Designing an antibody against an archaeal DUF1922 protein

How can antibody loops grip a surface that mixes positive charges, aromatic rings and exposed backbone? Each calls for different chemistry, and a polar group buried without a partner carries a cost. The target is a DUF1922 domain-containing protein from a Nitrososphaeria archaeon, and the binder is an antibody Fv.

Target sequence: MRKRVYKVVLCKNCGHIQITYAENSYQCFRCGTIMELESSKIIFRTLDLKKAKEKLIDLKSIKQPEFKKLSGR

Starting design: VH: EVQLVESGGGLVQPGGSLRLSCAASGFTLSDSIIHWVRQAPGQGLEWVAYIATYSGYTSYADSVKGRFTISADTSKNTAYLQMNSLRAEDTAVYYCARVEREEEEITIEQGLTYWGQGTLVTVSS VL: DIQMTQSPSSLSASVGDRVTITCRASQSVSDLFAWYQQKPGKAPKLLIYSIDDLESGVPSRFSGSRSGTDFTLTISSLQPEDFATYYCQQFSSSSNTLTFGQGTKVEIK

A model of the two together, with the target as the first chain:
């Protein structure tokens, strides 16, 4: 039985941050390219999805600081 | 409920063109990875193309590269497959399919979870 | 590019039989590996994703496994509704393309 290790990852192609439990490659949701986990920047890993979600939210607050009006929201 | 509905299939002569539509409902296409998969009569599944609708990134099977173009119009919640220079071997039922994700930022690699019922393209003299 | 050799191409089995279907990749592939079931006139249905994770609503008699470049779909006790064609699918990270196996038709004996 395979345990899921949740990884918060940074896409090297477009900079998108997402969660995956893949062990060798994942698809970047934003740019659609397949990223190898061995060469990807793994920011955080946990067995607890809630912790991965909390980390993701925290990183997106820092990386995307609030600016004046983003259209399309 | 998530639904995908293909349309635009029909009979076309070799060298002709056809545009297929994949109308989405129950989700917003703007943050999706959408695939086209075809199946010739009596044959297996063949992947054709995908689009990541946020970025516009596309990927194509070698068999269709240069002839087919996948696109999406998020204002109409619809993906498209423009097929040019059609050949007899392009005769197939064309399905659109969507990758499942658990939440907006969480891509759990779940394969092609949602499929339409397909639209038939026949390329014949 | 990665070749997927699915075997057998067809098999005959009785209700209650254990059925095993194999896909062999020509080289190492990603975890983005899935199995689909298709019945005549219907769209394919996802059974298993990420090698061995069951899709919601799929009976527990279906299982997936991997040994190196060999991927296996097992039906532990075949049911009447399991007579269908089965396809494996992988995602190539080097070309950003998908490939399906050629299919295995499971027929009633």
């Amino acid at each position: 039985m395979r345990k899921r290790v949740y990884k918060v990852v940074l896409c090297k192609n477009c900079g998108h941050i997402q969660i995956t439990y893949a062990e060798n490659s994942y698809q970047c949701f934003r740019c659609g390219t397949i990223m190898e986990l061995e060469s990807s920047k793994i920011i955080f890993r946990t067995l607890d999805l809630k912790k991965a979600k909390e980390k993701l939210i925290d990183l997106k607050s820092i990386k995307q600081p609030e600016f004046k009006k983003l259209s399309g929201r | 409920e998530v639904q995908l509905v293909e349309s635009g299939g029909g009979l076309v002569q070799p060298g002709g063109s056809l545009r297929l539509s994949c109308a989405a409902s129950g989700f917003t296409l703007s943050d999706s990875i959408i695939h086209w998969v075809r199946q010739a009569p009596g044959q297996g599944l063949e992947w054709v193309a995908y689009i990541a609708t946020y970025s516009g990134y596309t990927s194509y099977a070698d068999s269709v590269k240069g002839r087919f173009t996948i696109s999406a119009d998020t204002s109409k919640n619809t993906a498209y497959l423009q097929m040019n220079s059609l050949r007899a071997e392009d005769t197939a039922v064309y399905y659109c399919a969507r990758v499942e994700r658990e939440e907006e930022e969480i891509t759990i690699e779940q394969g092609l979870t949602y499929w339409g019922q397909g639209t038939l393209v026949t390329v014949s003299s | 590019d990665i070749q997927m050799t699915q075997s057998p191409s067809s098999l005959s089995a009785s209700v209650g039989d254990r059925v095993t279907i194999t896909c062999r990749a020509s080289q190492s592939v990603s975890d983005l590996f899935a199995w689909y079931q298709q019945k005549p006139g219907k769209a394919p249905k996802l059974l298993i994703y990420s090698i061995d994770d069951l899709e919601s609503g799929v009976p527990s008699r279906f299982s997936g496994s991997r040994s190196g470049t060999d991927f296996t779909l097992t039906i532990s006790s075949l049911q009447p509704e399991d007579f269908a064609t089965y396809y494996c699918q992988q995602f190539s990270s080097s070309s950003n393309t998908l490939t399906f196996g050629q299919g295995t038709k499971v027929e009633i004996k």

All structures and outcomes here come from computation, not experiment. Binder residues are labelled heavy or light, and all others belong to the target. Numbering runs sequentially along each chain rather than following an antibody scheme.

Design 1. Heavy T107 pairs its backbone with target I19, light S50 hydrogen-bonds through its backbone to R2, and light S93 contacts I34 and E36. What do heavy T107M, light S50D and light S93T do to the starting design? Prediction: The variant is far less likely to bind, by the model, and has no reliable placement. Losing a strand-favoring threonine may disturb the backbone pairing, but the three effects cannot be separated.

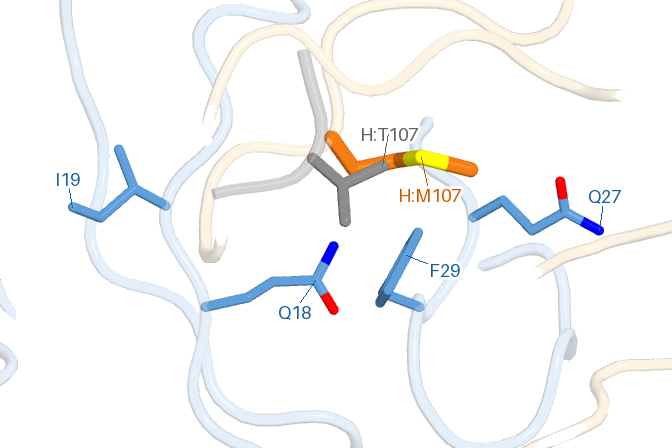
Heavy T107M near target Q18, I19, Q27 and F29, with the old side chain gray, the new one orange and target residues blue. In every panel, a dashed line is a polar contact in that particular model; the text follows the consensus of the predictions, so the two can differ.

Design 2. Heavy E103 forms a salt bridge with target K53, while light D31 hydrogen-bonds to E23 and N24. How does the starting design respond to heavy E103Y and light D31V? Prediction: The pair is predicted to be very damaging, leaving the binding geometry uncertain. Valine cannot reproduce aspartate's side-chain hydrogen bonds, a plausible cause alongside the removal of the salt bridge.

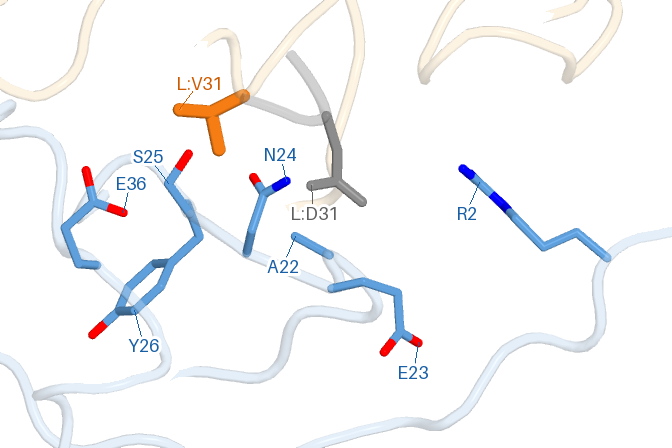
Light D31V, overlaid on the earlier pose, near target R2, E23 and N24.

Design 3. Heavy E104 has no lasting contact, heavy I106 rests against target I19 and K53, and light S50 bonds to R2. What follows from heavy E104F, heavy I106F and light S50M? Prediction: This design is predicted to bind more tightly and becomes the best design so far, carrying all three mutations forward. Heavy F104 reaches I57, heavy F106 covers I19, K53 and L56, and light M50 lies against Y21 and A22. Burying more nonpolar surface probably outweighs losing the heavy E103 salt bridge and the heavy E105 backbone bond.

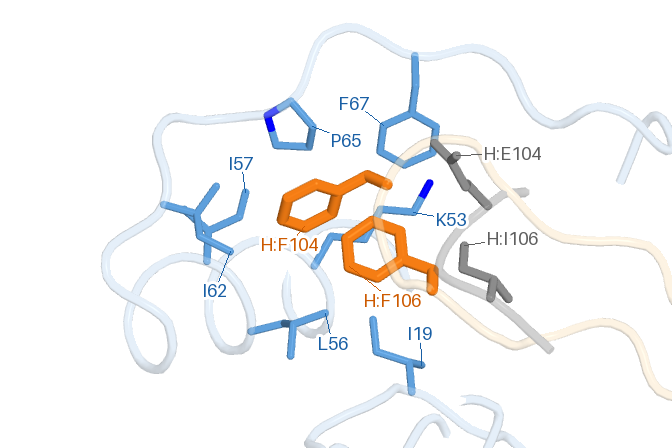
Heavy I106F and E104F near target I19, K53, L56 and I57.

Design 4. Heavy I33 sits against target Q27 and F29, heavy Y54 contacts and hydrogen-bonds to R30, and light S30 grazes N24 and S25. What is the effect of heavy I33A, heavy Y54S and light S30R? Prediction: They are predicted to weaken binding severely, and no dependable complex emerges. The smaller heavy-chain residues may leave the target's F29–R30 loop poorly supported.

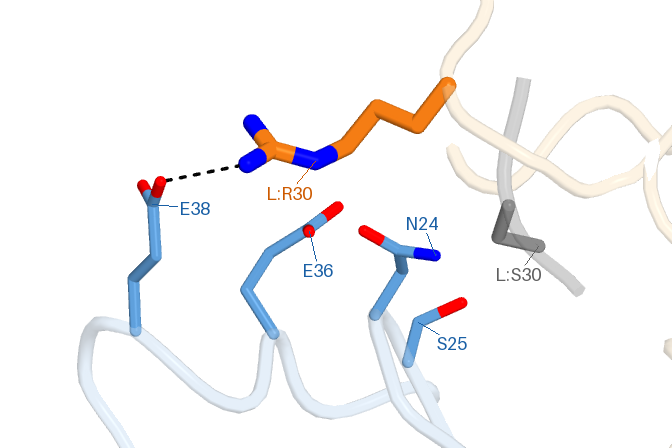
Light S30R near target N24, S25 and E36.

Design 5. Heavy A52 lies at the edge of target R30, C31 and G32, heavy E100 brushes F29, and heavy E109 has no persistent contact. How do heavy A52W, E100Y and E109H fare? Prediction: By the model, binding is much less likely than for design 3. The placement is unresolved, but three ring-bearing replacements, particularly tryptophan for alanine, could crowd the interface.

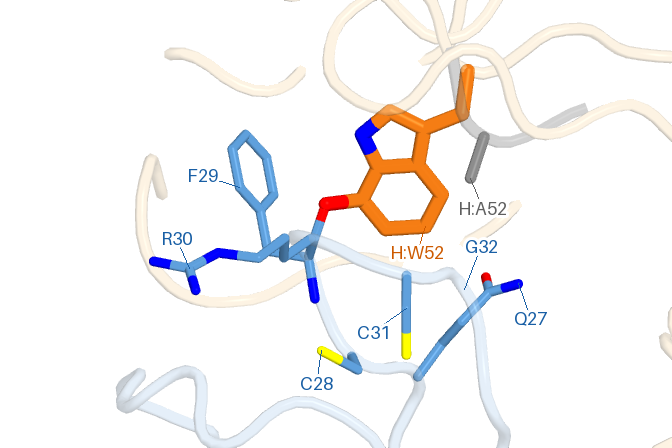
Heavy A52W beside target residues Q27 to G32.

Design 6. Light D52 forms a salt bridge with target R2, and light D53 forms one with R4 while hydrogen-bonding to Y21. What happens with light D52I and D53Y? Prediction: The design is predicted to bind far more weakly and cannot be positioned with confidence. Both arginines lose their acidic partners, the likeliest explanation.

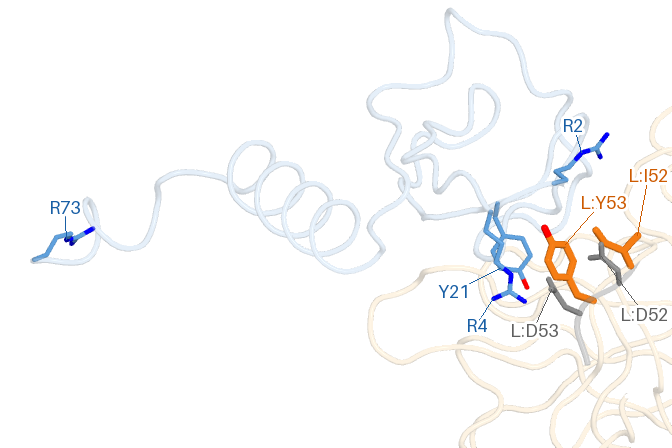
Light D53Y and D52I near target R2, R4 and Y21.

Design 7. Light L32 nestles against target S25 and Y26, light S56 makes no regular contact, and light S92 skims I34. Where do light L32E, S56T and S92H lead? Prediction: A large loss of binding is predicted, with no trustworthy pose. Glutamate may be costly to bury where leucine met Y26, and histidine may crowd I34.

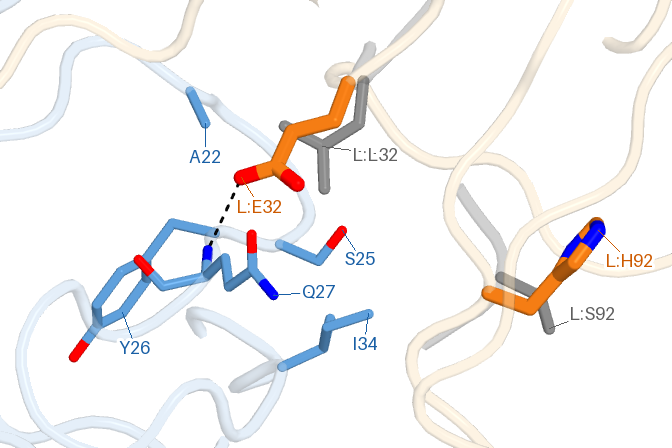
Light L32E and S92H near target S25, Y26 and I34.

Design 8. Heavy I33 contacts target Q27 and F29, and light D53 engages R4 and Y21. What do heavy I33Y and light D53E change? Prediction: The combination is predicted to be highly damaging, and the model settles on no clear arrangement. The charge is preserved, so the trouble may be shape: a bulky ring beside F29, a longer acid beside R4, or both.

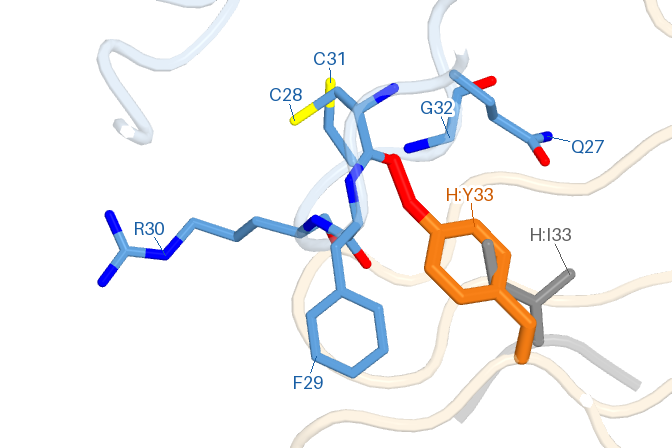
Heavy I33Y near target Q27, F29 and G32.

Design 9. Heavy V99 and R101 both lean on target F29, while light S30 only skirts N24 and S25. What comes of heavy V99A, heavy R101S and light S30K? Prediction: This variant is predicted to bind more weakly than design 3. Heavy A99 loses contact, heavy S101 scarcely reaches F29, and light K30 only brushes N24, S25 and E36. Uncovering F29 probably costs more than a new bond from light D31 to the N24 backbone returns.

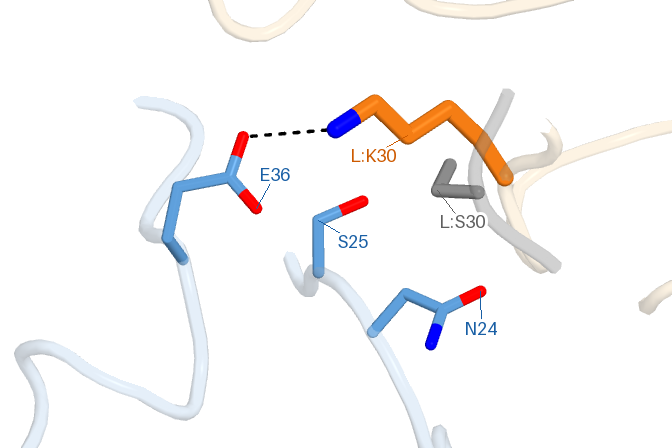
Light S30K near target N24, S25 and E36.

Design 10. Heavy S55 hydrogen-bonds to the target C31 backbone, heavy E102 grazes K53, and light D53 pairs with R4 and Y21. How do heavy S55Q, heavy E102M and light D53Y compare with the best design so far? Prediction: They are predicted to weaken binding. Heavy Q55 loses the hydrogen bond and heavy M102 finds no partner. Light Y53 spreads over M1, R2, R4 and Y21 and bonds to the R2 backbone, but this apparently cannot offset the combined losses, which include its salt bridge.

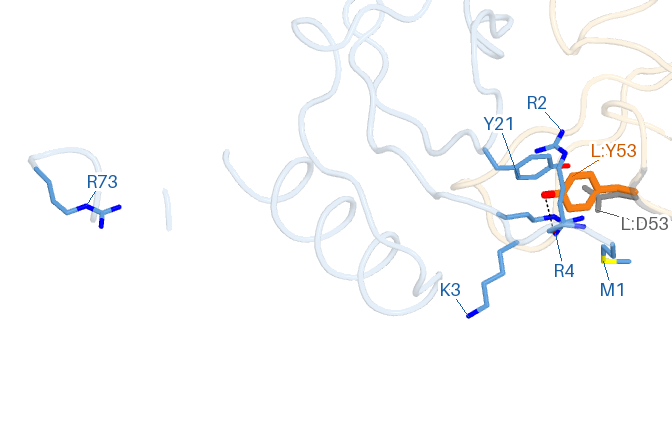
Light D53Y near target M1, R2, R4 and Y21.

Design 11. Heavy Y57 touches target T33, heavy E102 lies just within reach of K53, and heavy I108 rests on I19 and Y21. What results from heavy Y57L, E102Y and I108L? Prediction: By the model, this design is less likely to bind. Heavy L57 meets C31, heavy Y102 meets K69, and heavy L108 trades its nonpolar contacts for a backbone hydrogen bond to Y21. That trade may be unfavorable, though the contacts give no clear explanation.

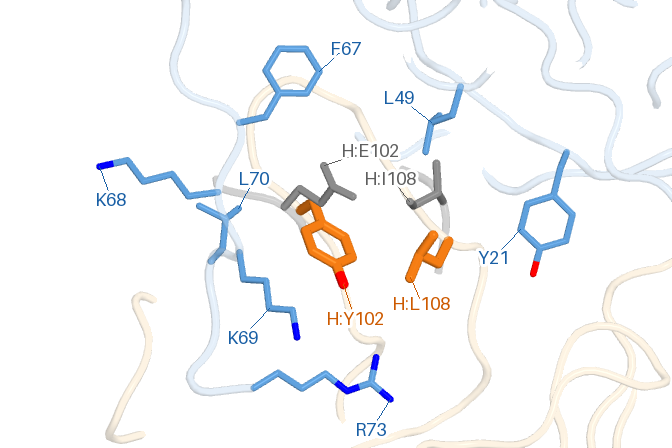
Heavy I108L and E102Y near target Y21, F67 and K69.

Design 12. Heavy E103 now has no stable partner, light L32 contacts target S25 and Y26, and light N96 hydrogen-bonds to the I34 backbone. What about heavy E103F, light L32N and light N96L? Prediction: Much weaker binding is predicted, and the pose is uncertain. The light-chain mutations put a polar group at a nonpolar contact and remove a hydrogen-bonding side chain, and either could contribute.

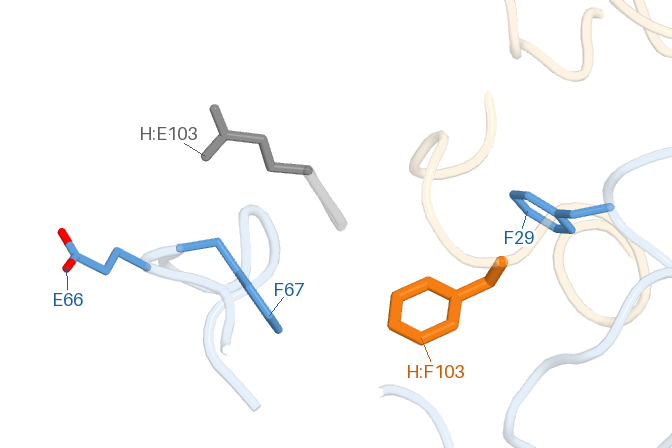
Heavy E103F, overlaid on the earlier pose, near target F29, E66 and F67.

Design 13. Heavy E102 makes only glancing contact with target K53, and heavy Q110 has no consistent contact. What do heavy E102D and Q110G bring? Prediction: The pair is predicted to strengthen binding greatly, making this the best design so far, and both are kept. The pose shifts and heavy D102 forms a salt bridge with K53. Heavy F104 gains backbone pairing with I19 and contacts with K53 and L56, while heavy V99 and T107 leave F29. Heavy G110 still has no steady partner, but its flexibility may help the loop reseat. Neither mutation is tested alone.

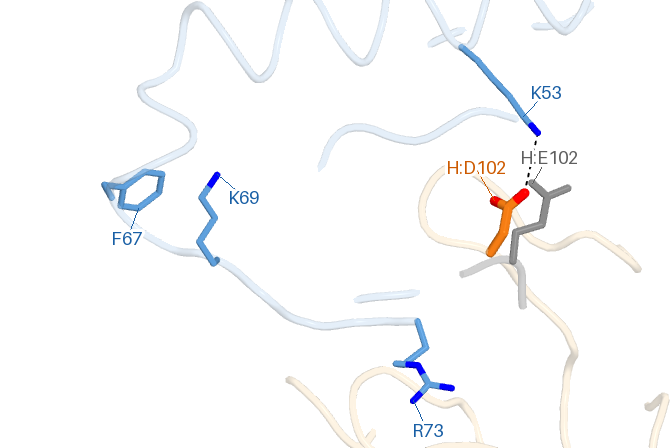
Heavy E102D near target K53, F67 and K69.

Design 14. Heavy F27 has no sustained contact, heavy F104 lies among target I19, K53, L56 and I57, and light N96 contacts T33 and bonds to the I34 backbone. How do heavy F27L, heavy F104E and light N96R perform? Prediction: They are predicted to be strongly damaging relative to design 13. The pose moves, and heavy L27 remains without a partner. Heavy E104 gains a salt bridge with K53 but gives up I19, L56 and I57, while light R96 touches I34 without the hydrogen bond. A charge pair seems a poor exchange for these losses.

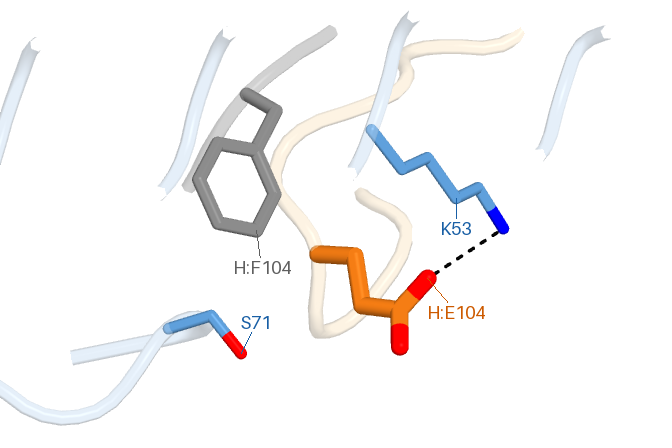
Heavy F104E near target K53 and S71, with the earlier binder overlaid on the new pose.

Design 15. Heavy Y50 hydrogen-bonds to the target G32 backbone, heavy Y57 covers C31 to T33, and heavy E105 contacts I19 and L49. What is the outcome of heavy Y50F, Y57G and E105G? Prediction: Tighter binding is predicted, so all three carry forward in the best design so far. Heavy F50 stays against G32, and the glycines make only faint contact. Heavy D31 gains F29, heavy A52 gains C31 and light S93 gains M35, although the heavy D102 salt bridge and the light S93 bond to E36 disappear. Removing bulk may let neighboring residues settle closer.

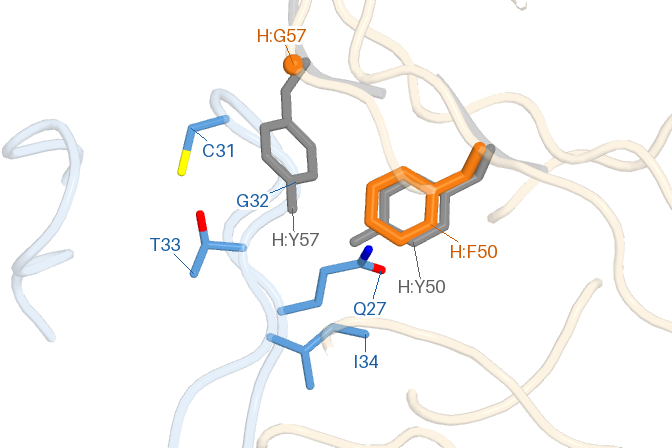
Heavy Y50F and Y57G near target C31, G32 and T33.

Design 16. Heavy I33 meets target Q27 and F29, light D52 pairs with R2, and light F91 rests on I34. What do heavy I33F, light D52H and light F91W produce? Prediction: The variant is predicted to bind far more weakly than design 15. Heavy F33 adds G32 and light W91 adds Q27, but light H52 touches R2 without a salt bridge. Heavy D31 also loses F29 and its salt bridge with R30. The broken charge pairs probably outweigh the added ring contacts.

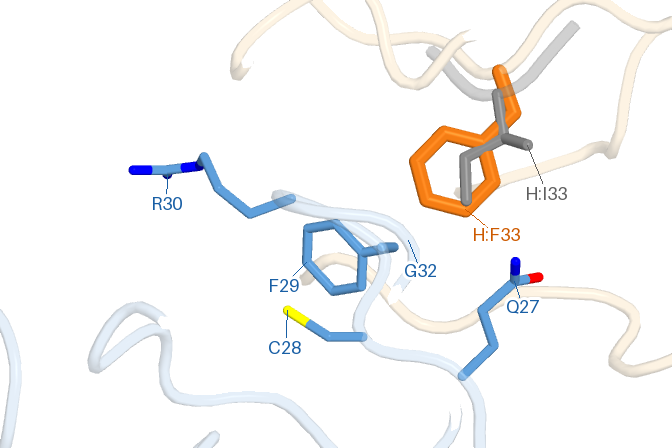
Heavy I33F near target Q27, F29, R30 and G32.

Design 17. Light S30 brushes target N24 and S25, and framework residue light Y49 brushes R4 and Y21. What follows from light S30G and Y49R? Prediction: The model makes binding less likely. Light G30 remains peripheral and light R49 hydrogen-bonds to Y21. The heavy D102 salt bridge returns, but heavy F104 loses I19 and L56. That loss may explain the result, though why it occurs in the other chain is unclear.

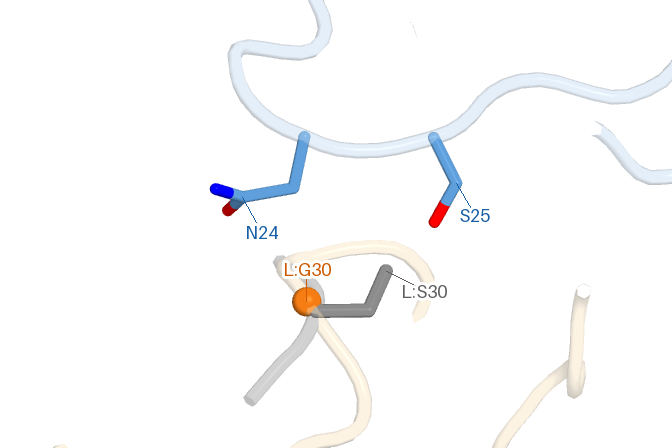
Light S30G near target N24 and S25.

Design 18. Heavy E103 grazes target F29, heavy E109 contacts and hydrogen-bonds to T20 and Y21, and light L98 skims I34. How do heavy E103K, heavy E109D and light L98V fare? Prediction: These mutations are predicted to weaken binding. Heavy K103 and light V98 have no steady contacts, and heavy D109 keeps only the T20 bond, perhaps being too short to reach Y21. Again the heavy D102 salt bridge returns while heavy F104 loses I19.

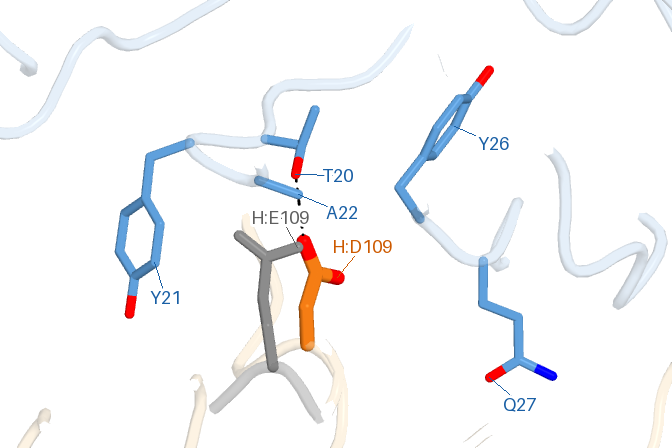
Heavy E109D near target T20, Y21 and A22.

Design 15 is the best overall, with a confidently modelled interface and much tighter predicted binding than the start. It carries heavy Y50F, Y57G, E102D, E104F, E105G, I106F and Q110G, plus light S50M.

Final design: VH: EVQLVESGGGLVQPGGSLRLSCAASGFTLSDSIIHWVRQAPGQGLEWVAFIATYSGGTSYADSVKGRFTISADTSKNTAYLQMNSLRAEDTAVYYCARVERDEFGFTIEGGLTYWGQGTLVTVSS VL: DIQMTQSPSSLSASVGDRVTITCRASQSVSDLFAWYQQKPGKAPKLLIYMIDDLESGVPSRFSGSRSGTDFTLTISSLQPEDFATYYCQQFSSSSNTLTFGQGTKVEIK

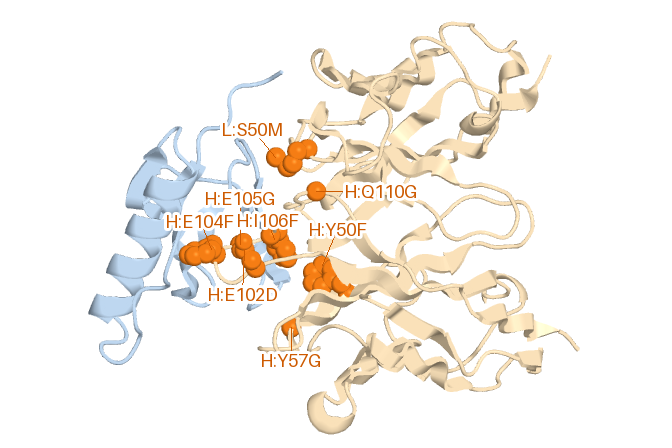
The final complex, with the target pale blue, the binder pale orange and side chains that differ from the start shown as orange spheres.

What does this target want? Because mutations come in groups, the lessons for single positions are inferences. The predictions favor a hydrophobic ring at heavy 104, lying against target I19, K53, L56 and I57 with its backbone paired to I19. This appears to matter more than a salt bridge to K53. They also favor covering F29 with heavy I33, R101 and F106, and supporting the R30–G32 loop with heavy F50, A52, Y54 and S55. Glycines at heavy 57, 105 and 110 may give the loops room to fit.

Among polar contacts, the predictions favor aspartates facing the target's arginines: light D31 and D52 at R2, light D53 at R4, and heavy D31 at R30. Light D31, light N96 and heavy E109 hydrogen-bond to exposed target backbone, while light L32, M50 and F91 supply nonpolar contact with Y26, Y21 and I34 respectively. The changes to avoid, by these predictions, are removing those acids, resizing heavy I33, making light 32 or heavy 104 polar, and gaining contacts at the expense of the backbone hydrogen bonds to I19 and I34.